# A minibinder against RNA 2',3'-cyclic phosphodiesterase

The target was RNA 2',3'-cyclic phosphodiesterase, an enzyme that opens cyclic phosphates at the ends of RNA.

Target sequence: MVRCFLAIDLVENLRKDIIRIQEALKGTADIKFVEEGNLHLTLWFFGEINKEQVKLITTKVREGVRNFKPFELELRKLGVFPNPNYVRVIWIGAENESLRKLYQRIKEKLEEIGFREEREFHPHLTIGRVRRVLNRGKLLSKLKELEEVEIGKMEVREIKLKKSTLTNRGPIYEDLEVFELE

Starting binder, 70 residues: MTIKELMDEFDDKLDELIKQGNPEEKVKKLVEDFKKEHSDYPKEVIKFVIRVGLRFYYGGQDYFGMKLKQ

This is the structural model for those sequences.
Amino acid sequence: MVRCFLAIDLVENLRKDIIRIQEALKGTADIKFVEEGNLHLTLWFFGEINKEQVKLITTKVREGVRNFKPFELELRKLGVFPNPNYVRVIWIGAENESLRKLYQRIKEKLEEIGFREEREFHPHLTIGRVRRVLNRGKLLSKLKELEEVEIGKMEVREIKLKKSTLTNRGPIYEDLEVFELE
Amino acid sequence: MTIKELMDEFDDKLDELIKQGNPEEKVKKLVEDFKKEHSDYPKEVIKFVIRVGLRFYYGGQDYFGMKLKQ
Repeated sequence: MVRCFLAIDLVENLRKDIIRIQEALKGTADIKFVEEGNLHLTLWFFGEINKEQVKLITTKVREGVRNFKPFELELRKLGVFPNPNYVRVIWIGAENESLRKLYQRIKEKLEEIGFREEREFHPHLTIGRVRRVLNRGKLLSKLKELEEVEIGKMEVREIKLKKSTLTNRGPIYEDLEVFELE
Repeated sequence: MTIKELMDEFDDKLDELIKQGNPEEKVKKLVEDFKKEHSDYPKEVIKFVIRVGLRFYYGGQDYFGMKLKQ
């Protein structure tokens, strides 16, 4: 069994901008920040799957990206899950029409081999998980201040199937497959 | 307990498990123990709590397809 997810890695040149946002949130809450090298946008989380399923997924994802041209994605807005009254996850928005089309193509192909996703696709890049709020007023004020933040644009030219392994120093992600858009 | 309190409890236990080392070997027991401890709650609620807690680490988006009302 292998724990897998399909994702877009954040391009290198925007990572420091995300780190600056994470730094701006320090002191408001005890936050487990996503490490710079692990910043990503998840397209599909498979969970624990066997090696035969990995092969099927690889085939279907390759079909889904066929003739899907690279596109530009703007990362902007700071948001939370589930809501400001319970801030558990802090994220940067990635709303984009081409990204939604890519997701729908991937979803269609994965449904052919029995995977289902009933939740609405909310494209985002998670930057941290709130463990404990230290100063709620300050946290909410900072979230409001950064609500309309503009990080920058990146070209999406590939997606990756990744394996996740949890260690005592946090998760390690390994690229199992790279699917280039063309 | 509310869903928020259950999620906080699971997150605390998961954080402690990670600090102890070898978390991949221990997560299955943590999950089974959490289910037993909270067997008086609907199974789907407990499964949701566990899934959301693990997905942050496992590469899943912490997306909220089910609205928490508390």

The site spanned strands and neighboring loops of the target. It offered basic side chains (R3, K32, R88, R119, R129, R131), polar ones (H40, T42) and hydrophobic surfaces (F45, P82, Y86, L166).

All structures and effects on binding were computed rather than measured. Each candidate was made from the best design so far, called the baseline, and compared with it.

## 1. F56->W, Y58->N and L68->F

In binder helix 3, F56 rested against target K32, V34, T126, G128 and R129. Binder Y58 hydrogen-bonded to target R3 and S164 and touched F45 and L166, while binder loop residue L68 met target P82.

In the model, these substitutions left the binder far worse at binding, and they were discarded. W56 reached target P171 but lost V34, T126 and G128. N58 lost target L166 and S164, and F68 found no steady partner. Poorer packing probably mattered, although no single substitution could be blamed.

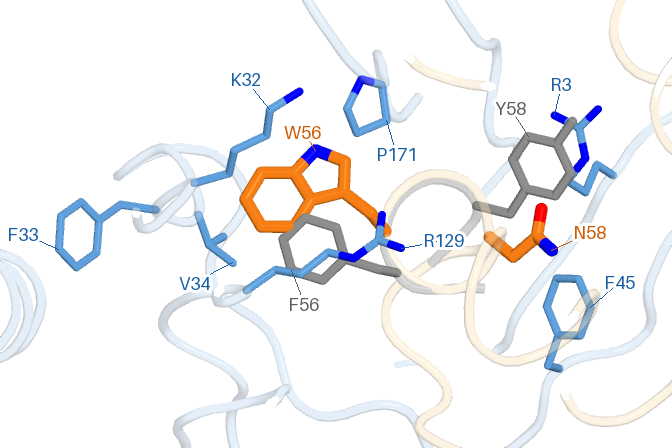
F56->W and Y58->N near target R3, K32, F45, R129 and P171, with old side chains gray, new ones orange and target residues blue. Each close-up shows one of several predicted models, with close polar atoms joined by dashes; the text counts only contacts that most of the models share.

## 2. F48->Y

Binder F48, in helix 3, had no persistent contact with the target.

The F48->Y candidate was predicted to engage the target far less strongly than the baseline and was dropped. Y48 also lacked a partner, yet binder D11 lost its salt bridges to target R129 and R131. The added hydroxyl may have disturbed the binder's own packing, but local contacts offered no explanation.

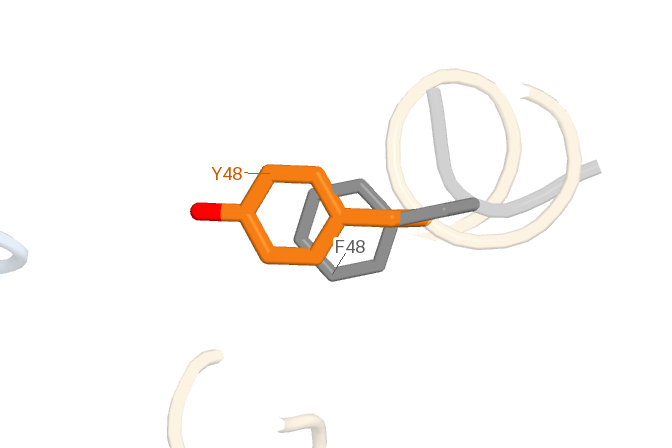
F48->Y, with no target residue near enough to be drawn.

## 3. Y58->V

Binder Y58 lay against target R3, F45 and L166, hydrogen-bonding to R3 and, through its backbone, to S164.

The computed effect of Y58->V on binding was strongly unfavorable, so tyrosine stayed. Valine still touched target R3 and F45 but lost L166 and the hydrogen bonds. The position seemed to need the reach of a ring together with a polar tip.

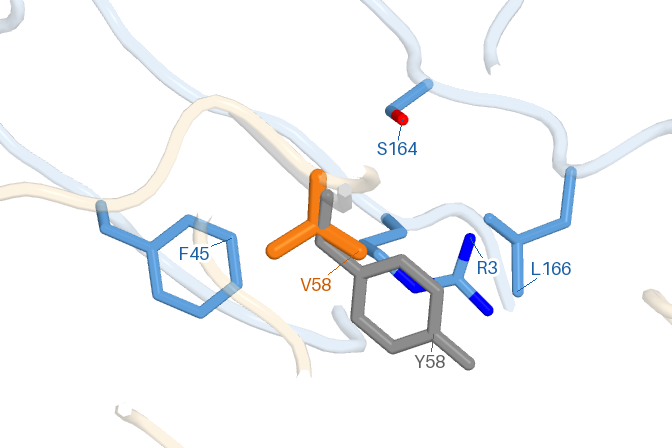
Y58->V beside target R3, F45, S164 and L166.

## 4. I18->S

In binder helix 1, I18 leaned on target L166 and N168.

The prediction for I18->S was, in short, much worse, and the baseline stood. The candidate could not be placed confidently on the target. Small, polar serine probably failed to replace the hydrophobic cover that isoleucine gave target L166.

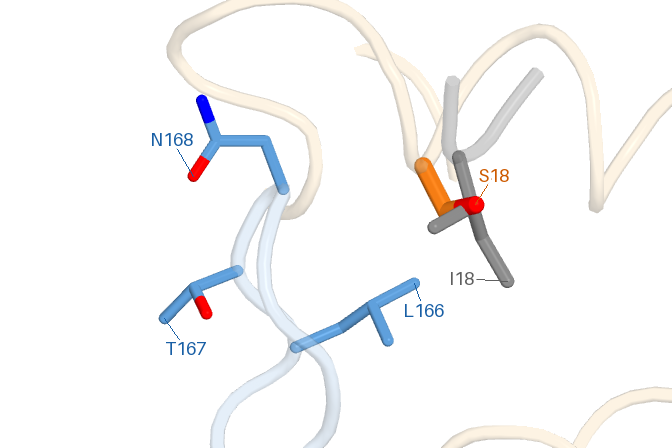
I18->S near target L166, T167 and N168.

## 5. D11->Q

Binder D11, in helix 1, formed salt bridges with target R88, R129 and R131.

With D11->Q, the binder's modelled hold loosened, and aspartate was retained. Glutamine merely rested against target R131, the pose shifted, and binder E24 lost its salt bridge to target R3. A neutral amide apparently could not anchor the arginine cluster as a carboxylate had.

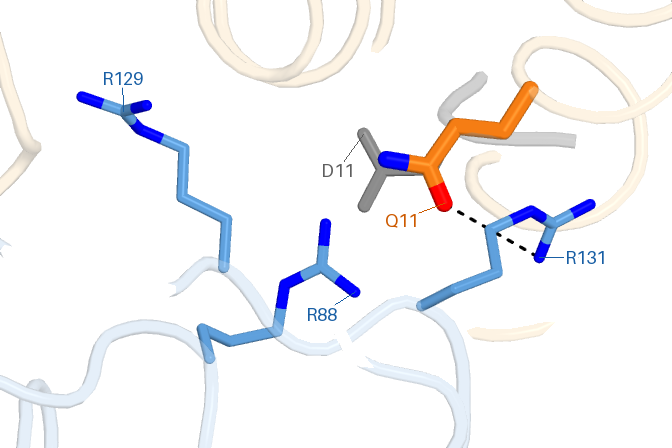
D11->Q among target R88, R129 and R131.

## 6. K4->F, D11->T and P23->H

In binder helix 1, K4 touched target Y86 and D11 paired with the target's arginine cluster. Binder P23, in helix 2, sat against target L166 and T167.

With these substitutions, the binder was predicted to bind far less tightly, and none was kept. No reliable pose emerged. Losing the charge at position 11 was a plausible cause, though the other changes could have contributed.

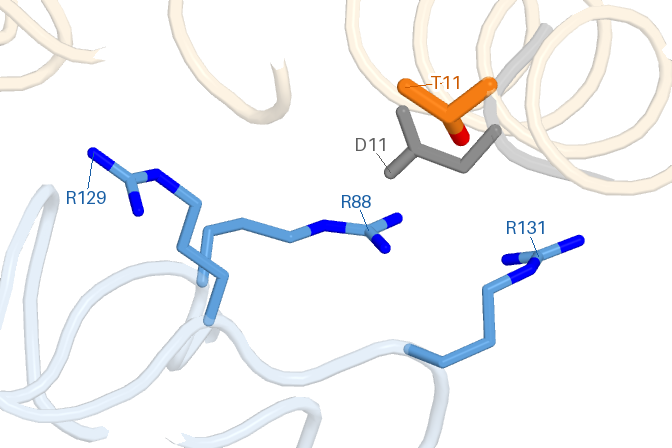
D11->T with target R88, R129 and R131.

## 7. M7->V, D8->G and D62->E

In binder helix 1, M7 contacted target Y86 and R88, and D8 hydrogen-bonded to that same tyrosine. Binder loop residue D62 touched target V89.

The model rated this candidate a much poorer binder, and it was set aside. Its placement was too uncertain for contacts to explain the result. Glycine and valine both suit helices poorly, so helix 1 may have been destabilized.

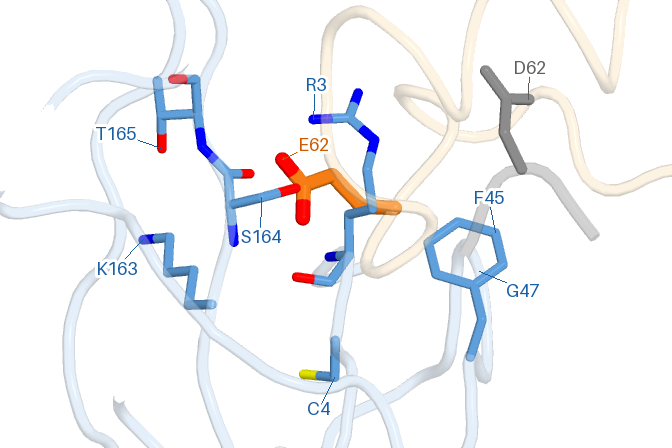
D62->E, with the candidate laid onto the earlier design's pose, near target R3, F45, S164 and T165.

## 8. Q61->M, Y63->W and F64->Y

In the binder's terminal loop, Q61 grazed target T42, F121 and H124. Binder Y63 lay against target F81, R119 and H122, hydrogen-bonding to the histidine, and binder F64 met target P82.

This candidate engaged the target less strongly than the baseline in the prediction and was not kept. M61 only brushed target R119 and H124. The aromatic residues roughly traded partners: W63 went to target P82 and Y86, while Y64 hydrogen-bonded to target R119. The rearranged loop may have fitted less well, but the substitutions' separate effects were unresolved.

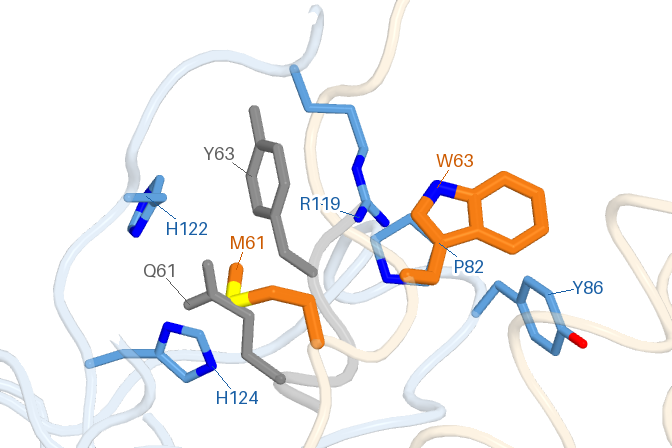
Y63->W and Q61->M, with the old binder laid onto the new pose, near target P82, Y86, R119, H122 and H124.

## 9. E24->V

Binder E24, in helix 2, formed a salt bridge with target R3, touched T165 and L166, and hydrogen-bonded to the L166 backbone.

The predicted effect of E24->V was highly unfavorable, and glutamate remained. The model gave no trustworthy pose. Valine's side chain can form neither a salt bridge nor a hydrogen bond, which probably deprived helix 2 of its anchor.

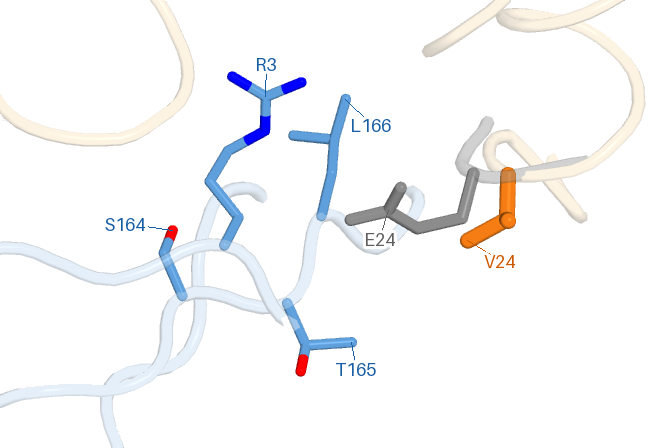
E24->V beside target R3, S164, T165 and L166.

## 10. D11->E, E24->K and G59->T

Binder D11 paired with the target's arginine cluster, and binder E24 with target R3. Just past helix 3, the backbone of binder G59 hydrogen-bonded to target H40 and T42.

The computed verdict was far worse, leaving the baseline in place. E11 preserved the salt bridges, whereas K24 only skimmed target L166. T59 touched target F5 and F45 and traded the T42 hydrogen bond for one to Y173. Charge reversal beside target R3 was a likely liability, although it was not tested alone.

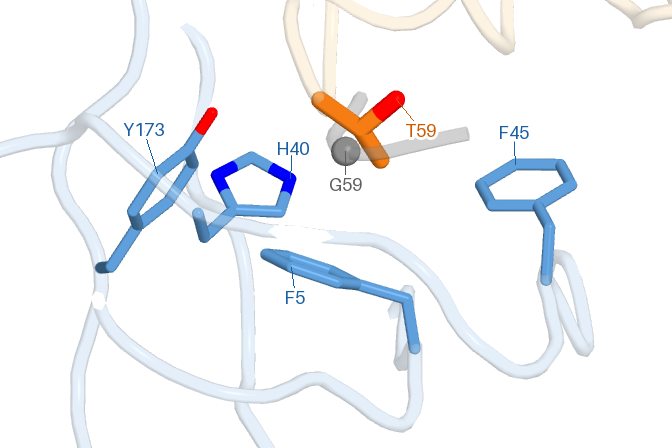
G59->T among target F5, H40, F45 and Y173.

## 11. R55->Q

Binder R55, in helix 3, rested on target F45 and held its positive charge near target R119.

With R55->Q, the predicted hold on the target tightened, and this candidate became the baseline. Glutamine lightly touched target R119. Elsewhere, binder D15 gained a salt bridge to target K32, and the backbone of binder V52 hydrogen-bonded to target R88. Relief of charge repulsion probably outweighed the lost packing.

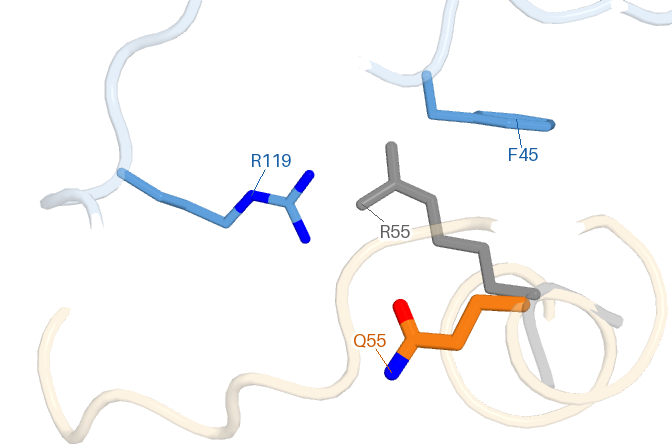
R55->Q near target F45 and R119.

## 12. R51->D

Binder R51, a helical turn from position 55, also placed a positive charge near target R119.

With R51->D, the modelled binder appeared to bind less tightly, so arginine stayed. Aspartate made no lasting target contact, and binder D15 lost its bridge to target K32. Reversing a like charge thus created no new ion pair, and the contacts left the cause of the decline unclear.

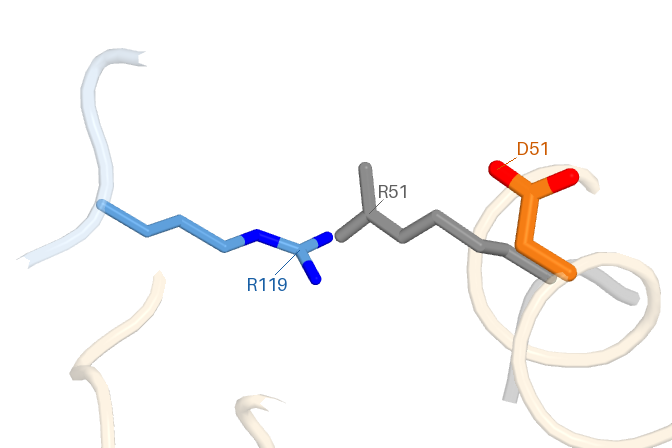
R51->D with target R119.

## 13. V52->S, G53->A and K69->F

In binder helix 3, the backbones of V52 and G53 hydrogen-bonded to target R88 and R129, respectively. Binder loop residue K69 had no steady partner.

In the model, these substitutions improved binding, and they joined R55->Q in the baseline. S52 hydrogen-bonded to target R129 through both backbone and side chain, while A53 only grazed it. F69 settled against target P82 and Y86. Binder D8 gained a salt bridge to target R88, although binder D15 lost those to target K32 and R129. The hydroxyl, the aromatic packing or alanine's preference for helices could each have helped.

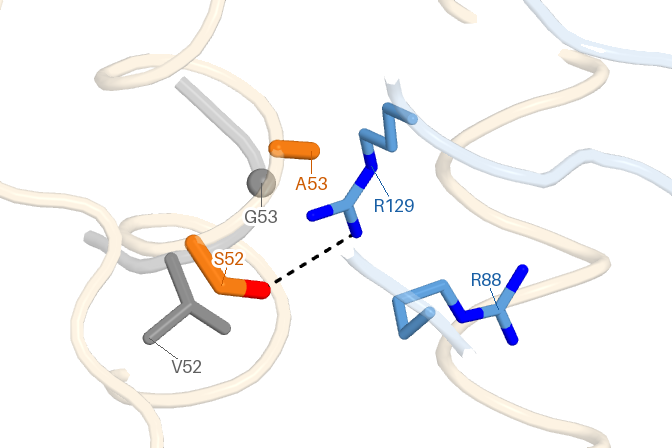
V52->S and G53->A beside target R88 and R129.

## 14. D11->N

In this baseline, binder D11 formed salt bridges with target R88 and R129 and lay against R131.

The D11->N candidate was computed to engage the target far less strongly and was rejected. No dependable pose was found. Because asparagine nearly matches aspartate in size, the result pointed to the negative charge as the important feature.

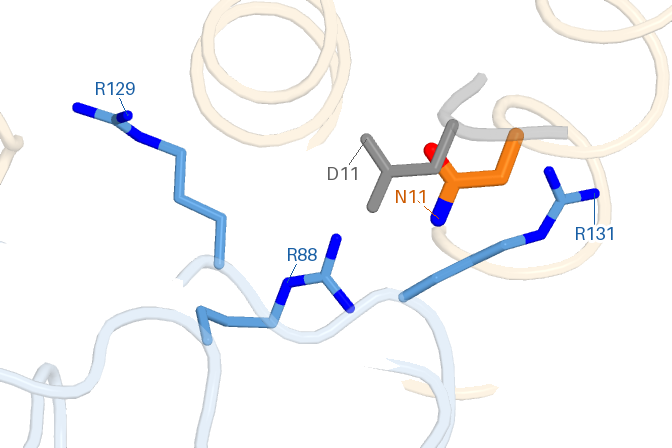
D11->N near target R88, R129 and R131.

## 15. Y58->V

Binder Y58 still contacted target R3, F45, S164 and L166, now from the altered helix 3.

The predicted effect of Y58->V here was unfavorable, and tyrosine was kept. Valine again lost target L166 and the hydrogen bond to R3. This time its backbone bond to target S164 survived, which may explain why the penalty was milder than in candidate 3.

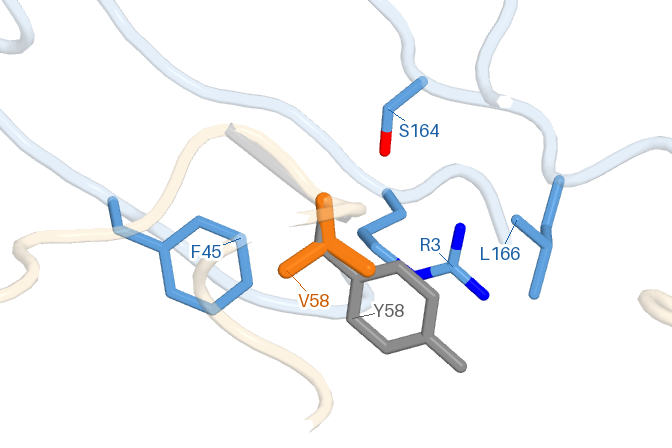
Y58->V with target R3, F45, S164 and L166.

## 16. D11->I

This substitution put a branched hydrocarbon where binder D11 met target R88, R129 and R131.

Put briefly, the prediction was much worse, and D11->I was discarded. Isoleucine scarcely reached target R88, and binder M7 lost its packing against target Y86 and R88. As with the other neutral replacements, the missing charge was the likely cause.

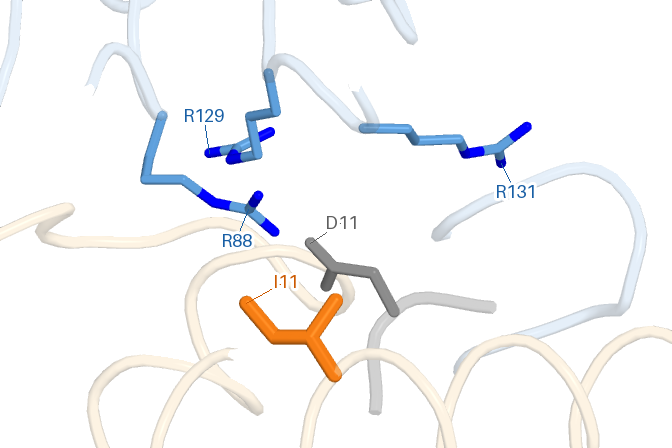
D11->I among target R88, R129 and R131.

## What the target wants from a binder

The best design was candidate 13, which carried V52->S, G53->A, R55->Q and K69->F. It was predicted to bind far better than the starting design, with a confidently modelled interface.

Final sequence: MTIKELMDEFDDKLDELIKQGNPEEKVKKLVEDFKKEHSDYPKEVIKFVIRSALQFYYGGQDYFGMKLFQ

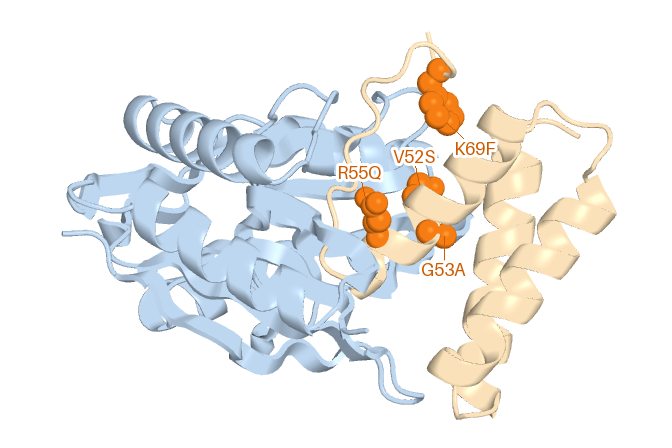
The final complex, with the target pale blue, the binder pale orange and side chains that differ from the start as orange spheres.

The predictions favored acidic binder residues facing the target's arginines: D11 at target R88, R129 and R131, and E24 at target R3. They also favored hydrophobic I18 against target L166, and a tyrosine at binder position 58 spanning target R3, F45 and L166. Neutral glutamine was preferred to arginine at binder position 55, near target R119.

Support for other binder residues came only from combined substitutions. These included S52 hydrogen-bonding to target R129, F69 covering target P82 and Y86, and the retained F56, G59, Y63 and F64.

The predictions argued against removing the charge at binder position 11 or 24 and against shrinking position 18 or 58. They also disfavored F48->Y and R51->D, so a binder residue with little direct contact should not be assumed free to change.